The starting design is a 120-residue nanobody (VHH) that meets its target, VacJ from Pseudomonadota, through CDR1 and CDR3. All structures and binding outcomes here are computed predictions, and none has been measured.

Target sequence, possibly a single domain: MYEINRSLAIIKPKQQFQEWLATCIDPAPDVTLEELRKDATALLIPEFDDEESALQFVYSNFGALFERELEDWVVDESLWPASRSLKLFKEWFDIEIHSMVTDMVEDDFANMQVPSLSLH

Starting nanobody: EVQLVESGGGLVQPGGSLRLSCTTSTSFSRRFITGWYRQAPGKQRELVASITSYGRTEYADSMKGRFTISRDNARNTVFLEMNNLTTEDTAVYYCNAEWVLFNIPIGSYWGQGTQVTVSS

Predicted structure:
Amino acid sequence: MYEINRSLAIIKPKQQFQEWLATCIDPAPDVTLEELRKDATALLIPEFDDEESALQFVYSNFGALFERELEDWVVDESLWPASRSLKLFKEWFDIEIHSMVTDMVEDDFANMQVPSLSLH
Amino acid sequence: EVQLVESGGGLVQPGGSLRLSCTTSTSFSRRFITGWYRQAPGKQRELVASITSYGRTEYADSMKGRFTISRDNARNTVFLEMNNLTTEDTAVYYCNAEWVLFNIPIGSYWGQGTQVTVSS
Repeated sequence: MYEINRSLAIIKPKQQFQEWLATCIDPAPDVTLEELRKDATALLIPEFDDEESALQFVYSNFGALFERELEDWVVDESLWPASRSLKLFKEWFDIEIHSMVTDMVEDDFANMQVPSLSLH
Repeated sequence: EVQLVESGGGLVQPGGSLRLSCTTSTSFSRRFITGWYRQAPGKQRELVASITSYGRTEYADSMKGRFTISRDNARNTVFLEMNNLTTEDTAVYYCNAEWVLFNIPIGSYWGQGTQVTVSS
């Protein structure tokens, strides 16, 4: 069991994300917002002294994170919102921060580099 | 809109092999599970095999060891390699693509099907 020098951020979709997803799928999926939020994306982030600092780290990367969340469900970029501002990101997602993370696996991570996305 | 196009079906003798292909109109997302189902006359459609975007596979118990599912993400193609075929494998084979949440489908798309006939 390992203590790691990372905290955790959860990108939890809000109603606007669910509504957008329903416009991309025909027929619309029979999934609740609660169900989407239960299986939300988890990010390892640096450790921070307080929640506000961790949130600012996440928000400073909002463009790439927004695209990643959209691509996770819909790869056709013509269906993505054309304007992906920080304001829109906050309207579509809640960010939940957890300061304590324990790795129960003693082996090293198997890592794959994610291809670079356009960032602001 | 997701579109799926199957190919590779046909007539084969018992003990023979076939390779089915399914090309999708879009790149596979991380939540996207693709697979093969089959339906023999008078029977319900049944899962044959499925594969996730990261390569995790699942097989129906009766197909294990004879059938292999694989994918080529660069070509948006999923393959079903079928070996040691018997007359009981005669069916229409359908390509399927689903978005899932903890293996609960929230959207499902089907190809038109390709006939496989195993006959001596």

Residues are numbered sequentially along each chain, not by an antibody scheme. In CDR1, S27 rests on target V75, while S29 touches target W73 and hydrogen-bonds to the backbone of target D72. The binder's R30 forms a salt bridge with D72 but lies near the target's like-charged R68. Its neighbor R31 pairs with target D39 and also contacts D72 and W73.

In CDR3, W99 lies against target I25 and W73, L101 against target E35, L36, D39 and W73, F102 against target D39, and I106 against target V31 and W73. Each mutant is compared with the parent, the best design so far.

## Mutant 1

R31->Y with L101->R is expected to hurt. In the parent, R31 makes a salt bridge with target D39, and L101 sits against target L36 and W73. Tyrosine cannot supply the charge, and arginine brings one into a partly hydrophobic spot. Either could matter, but the mutant has no reliable pose to inspect.

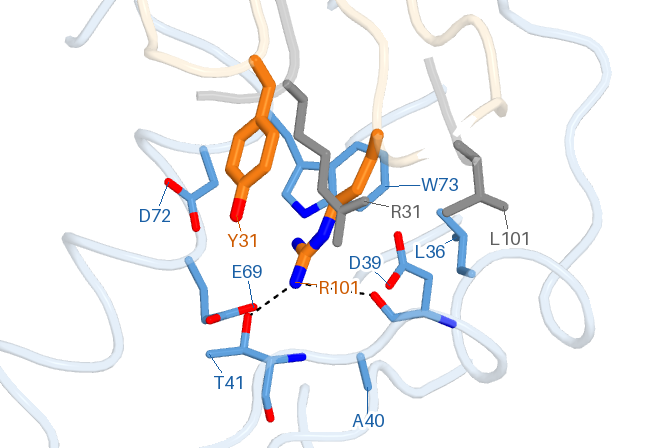
L101->R and R31->Y near target L36, D39, D72 and W73, with old side chains gray, new ones orange and target residues blue. Each close-up shows one of several predicted models, with close polar atoms joined by dashes; the text counts only contacts that most of the models share.

## Mutant 2

With S27->K and R31->H, the nanobody is less likely to bind, by the model. Its placement becomes uncertain. Histidine is shorter than arginine and mostly neutral, so it probably cannot keep the salt bridge to target D39. Lysine also replaces a small residue beside target V75.

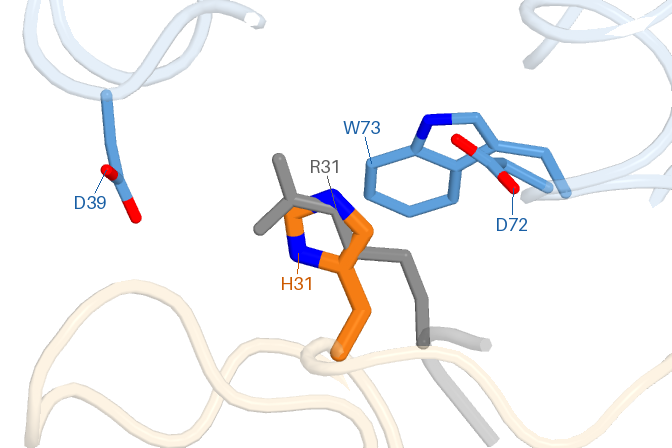
R31->H beside target D39, D72 and W73.

## Mutant 3

Pairing R31->Y with L101->F is expected to hurt, and no dependable pose emerges. Phenylalanine keeps position 101 hydrophobic, though its ring may fit poorly between target L36 and W73. The charge facing target D39 is again missing.

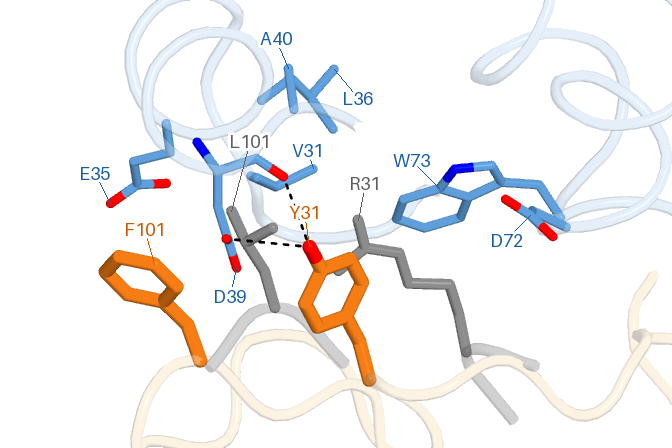
L101->F and R31->Y among target E35, L36, D39, D72 and W73.

## Mutant 4

R31->N and Y109->L make binding less likely, by the model. The binder's Y109 only grazes target I25, so R31 has more to lose. Asparagine can donate hydrogen bonds but lacks arginine's reach and charge, a plausible reason the complex no longer settles into a clear arrangement.

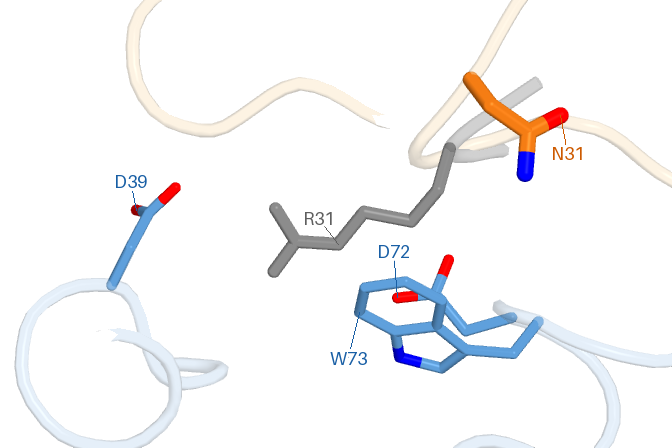
R31->N with target D39, D72 and W73.

## Mutant 5

The swaps S29->Y and R30->Y are expected to hurt. Removing R30 ends the possible repulsion from target R68, but also gives up the salt bridge to target D72. A large ring at 29 may crowd the place where serine bonds to the D72 backbone. The resulting pose is too uncertain to tell.

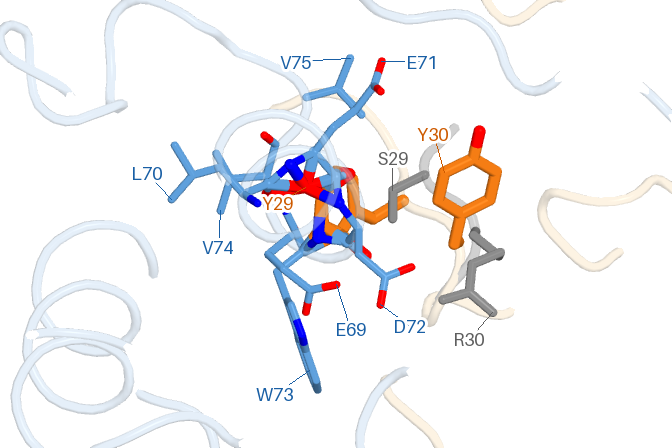
S29->Y and R30->Y near target E71, D72, W73 and V75.

## Mutant 6

A nanobody carrying R31->D and G107->P is less likely to bind, by the model. Aspartate puts negative charge beside target D39 and D72, where repulsion is likely. G107 has no lasting target contact, but proline could constrain CDR3. No trustworthy pose results.

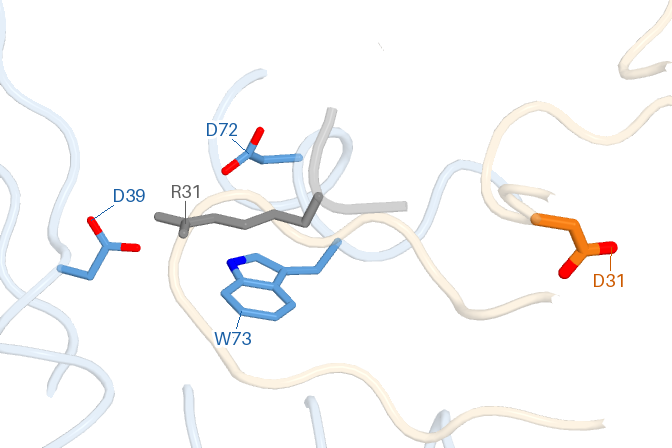
R31->D, overlaid on the parent's pose, with target D39, D72 and W73.

## Mutant 7

L101->V together with Y109->L is expected to hurt. CDR1 is unchanged, yet the model cannot place the binder with confidence. Valine may be too short to span target E35, L36, D39 and W73 as leucine does. The loss of the binder's Y109, shared with mutant 4, may also count.

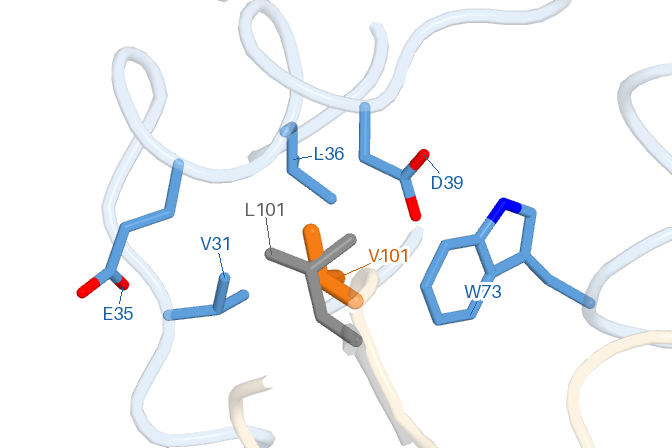
L101->V facing target V31, E35, L36, D39 and W73.

## Mutant 8

By the model, S29->F plus R31->F lowers the chance of binding. Phenylalanine's ring can reproduce neither serine's hydrogen bond to target D72 nor arginine's salt bridge to target D39. With the pose unresolved, there is no sign that stacking on target W73 compensates.

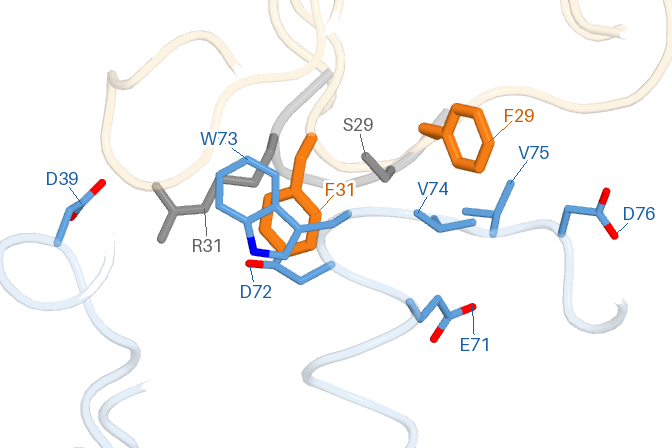
S29->F and R31->F, placed on the parent's pose, near target D39, D72, W73 and V75.

## Mutant 9

S29->L and V100->P are expected to hurt. Leucine replaces the small polar residue beside target D72 and W73. The binder's V100 makes no regular contact, but proline there could distort the backbone between W99 and L101, which both do. The binding geometry is unclear, and the starting design remains the parent.

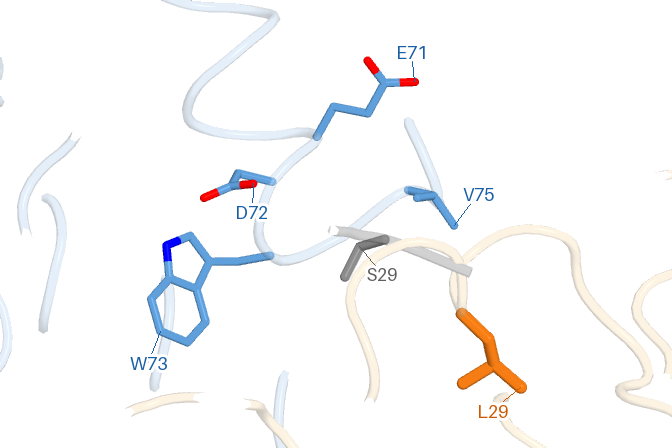
S29->L, superposed on the parent's pose, beside target E71, D72, W73 and V75.

## Mutant 10

With I104->R and G107->V, the nanobody is far more likely to bind, by the model. Neither old residue holds a steady contact. Now R104 forms a salt bridge with target E35 and a hydrogen bond to the backbone of target D30, while V107 nestles against target I25, P27 and P29. Each suits its surroundings: a cation by acids, a nonpolar group by a hydrophobic loop.

Elsewhere, the binder's R30 gains a backbone bond to target D72, and Y109 bonds to the backbone of target D26. The two swaps share the credit, and this mutant becomes the parent.

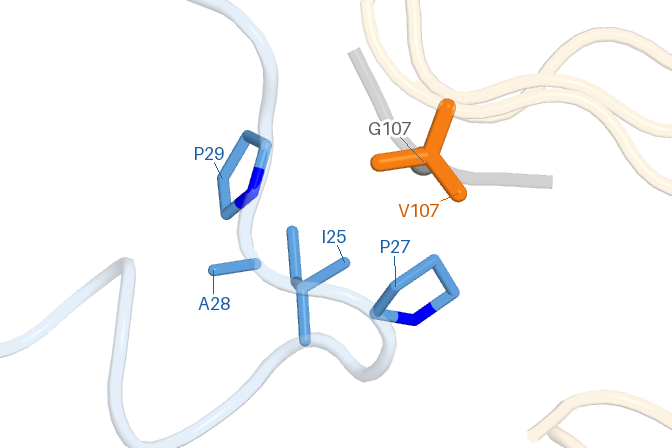
G107->V against target I25, P27, A28 and P29.

## Mutant 11

W99->Y combined with I106->V is expected to help. Tyrosine keeps the contacts with target I25 and W73, though tryptophan's hydrogen bond to the W73 backbone goes. V106 still touches target P29 and W73, trades V31 for D30, and gains a backbone-to-backbone hydrogen bond with D30. Slightly smaller side chains may let CDR3 lie closer to that loop. Both swaps carry forward.

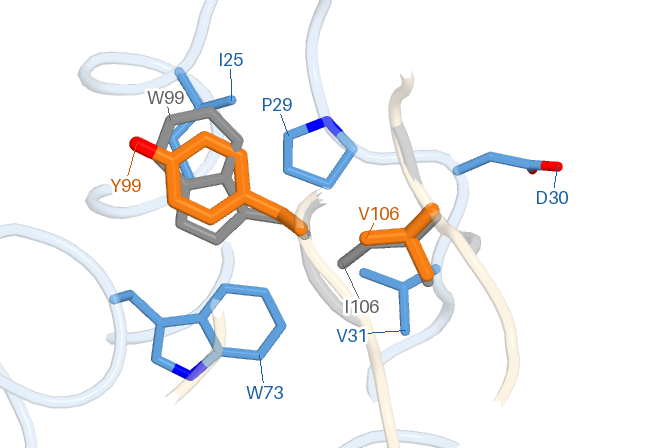
I106->V and W99->Y with target I25, P29, D30, V31 and W73.

## Mutant 12

Y99->L and R104->K are expected to hurt badly. Leucine touches target W73 but no longer reaches I25. Lysine keeps the links to target E35 and the D30 backbone, but loses the salt bridge that R104 makes with D30 in this parent. Arginine's broad head may serve two acids better.

CDR1 loosens too: S27 leaves target V75, and R30 loses its backbone bond to target D72. A like-charge approach between binder E1 and target D26 disappears, evidently too little to compensate.

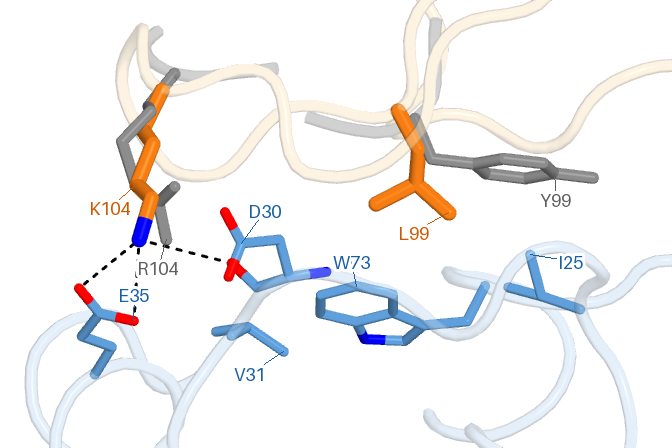
R104->K and Y99->L near target I25, D30, E35 and W73.

## Mutant 13

S27->R with Y99->L leaves the nanobody less likely to bind, by the model. R27 stays on target V75 and adds a salt bridge to target E71, but L99 again misses target I25. The binder's S29 loses a hydrogen bond to the backbone of target W73, and R30 and R31 lose their backbone bonds to target D72. Both L99 mutants shed CDR1 contacts, suggesting that a ring at 99 helps seat the binder, though this swap is never tested alone.

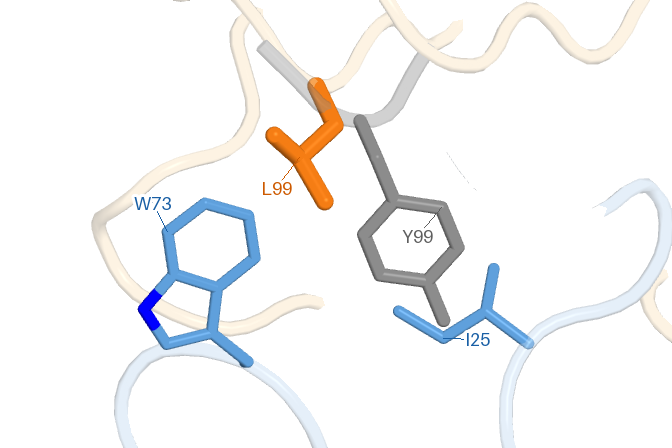
Y99->L beside target I25 and W73.

## Mutant 14

The pair R104->H and V106->A is expected to hurt severely. Histidine is a poor stand-in for arginine between target D30 and E35, and alanine offers less surface to target P29 and W73. Both plausibly weaken the hold on the same loop, and the model finds no convincing pose.

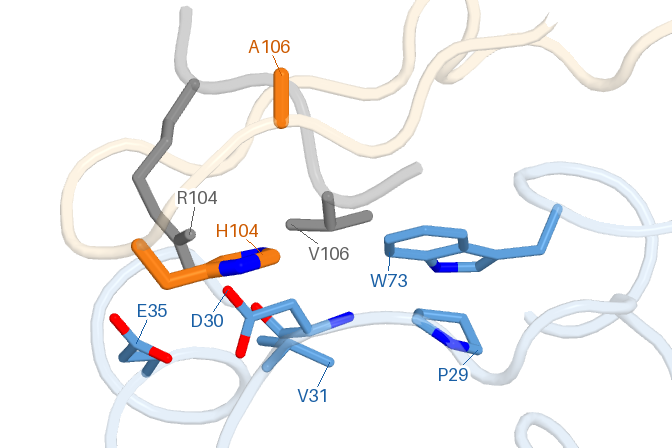
V106->A and R104->H, laid over the parent's pose, with target P29, D30, E35 and W73.

## Mutant 15

After R104->I and V107->Y, binding is much less likely, by the model. Restoring isoleucine removes the charge that pairs with target D30 and E35. Tyrosine may be too bulky where valine meets target I25 and P27. Without a credible pose, that remains an inference.

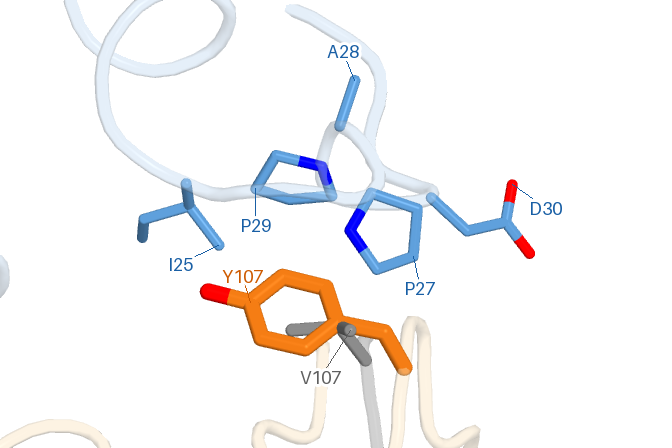
V107->Y, shown on the parent's pose, near target I25, P27, P29 and D30.

## Mutant 16

Y99->W alongside L101->K is expected to hurt a great deal, leaving the binder's position uncertain. Tryptophan fits at 99 in earlier parents, so lysine is the likelier cause. Although target E35 and D39 are nearby, leucine also covers target L36 and W73, where a charged group may be costly.

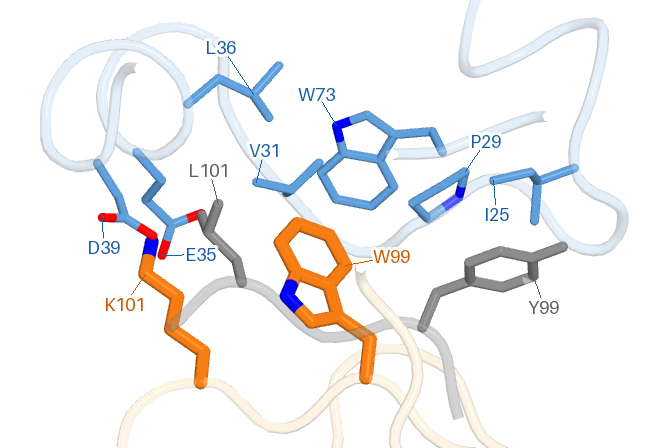
L101->K and Y99->W, mapped onto the parent's pose, among target I25, E35, L36, D39 and W73.

## Mutant 17

F32->M and S53->G make the nanobody more likely to bind, by the model. Neither position, in CDR1 and CDR2 respectively, steadily touches the target before or after. Elsewhere, R30 gains a salt bridge to target E71 and L101 reaches target V31. The loops may settle differently, but the contacts do not show why. Both swaps are kept.

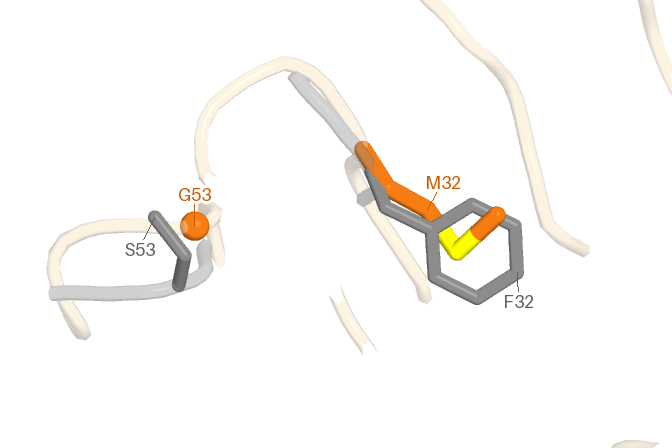
F32->M and S53->G, with no target residue near enough to draw.

## The final design

Mutant 17 is the best overall, carrying F32->M, S53->G, W99->Y, I104->R, I106->V and G107->V. By the model, it is far more likely to bind than the start, and its interface is predicted with confidence.

Final nanobody: EVQLVESGGGLVQPGGSLRLSCTTSTSFSRRMITGWYRQAPGKQRELVASITGYGRTEYADSMKGRFTISRDNARNTVFLEMNNLTTEDTAVYYCNAEYVLFNRPVVSYWGQGTQVTVSS

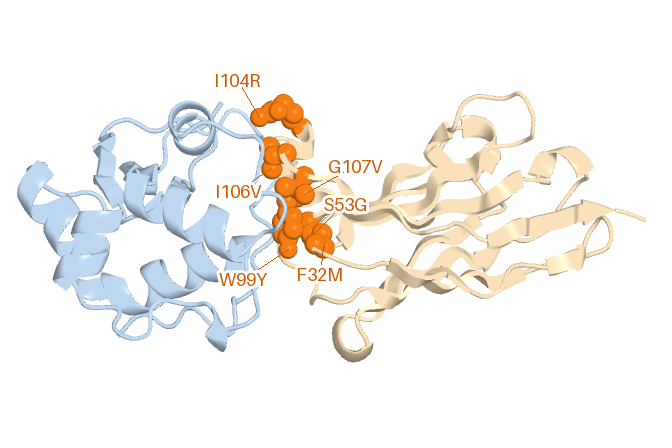
The whole final complex, with the target pale blue, the binder pale orange and side chains that differ from the start as orange spheres.

## What this target wants

The predictions favor nonpolar contact around target W73, flanked by arginines facing acids. Because every mutant carries two swaps, preferences at single positions are inferred.

In CDR1, they favor small, polar S29 against the backbone of target D72 and W73, R30 toward target E71 and D72, and R31 toward target D39. In CDR3, they favor an aromatic ring at 99 spanning target I25 and W73, leucine at 101 against target L36 and W73, and arginine at 104 by target D30 and E35. Compact valines at 106 and 107 suit the target loop around P27 and P29, where V106 and Y109 also bond to the target backbone.

The changes to avoid, on these predictions, are replacing those arginines, adding bulk at 29, putting charge at 101 or otherwise replacing its leucine, removing the ring at 99, shrinking 106 to alanine, and placing a large ring at 107.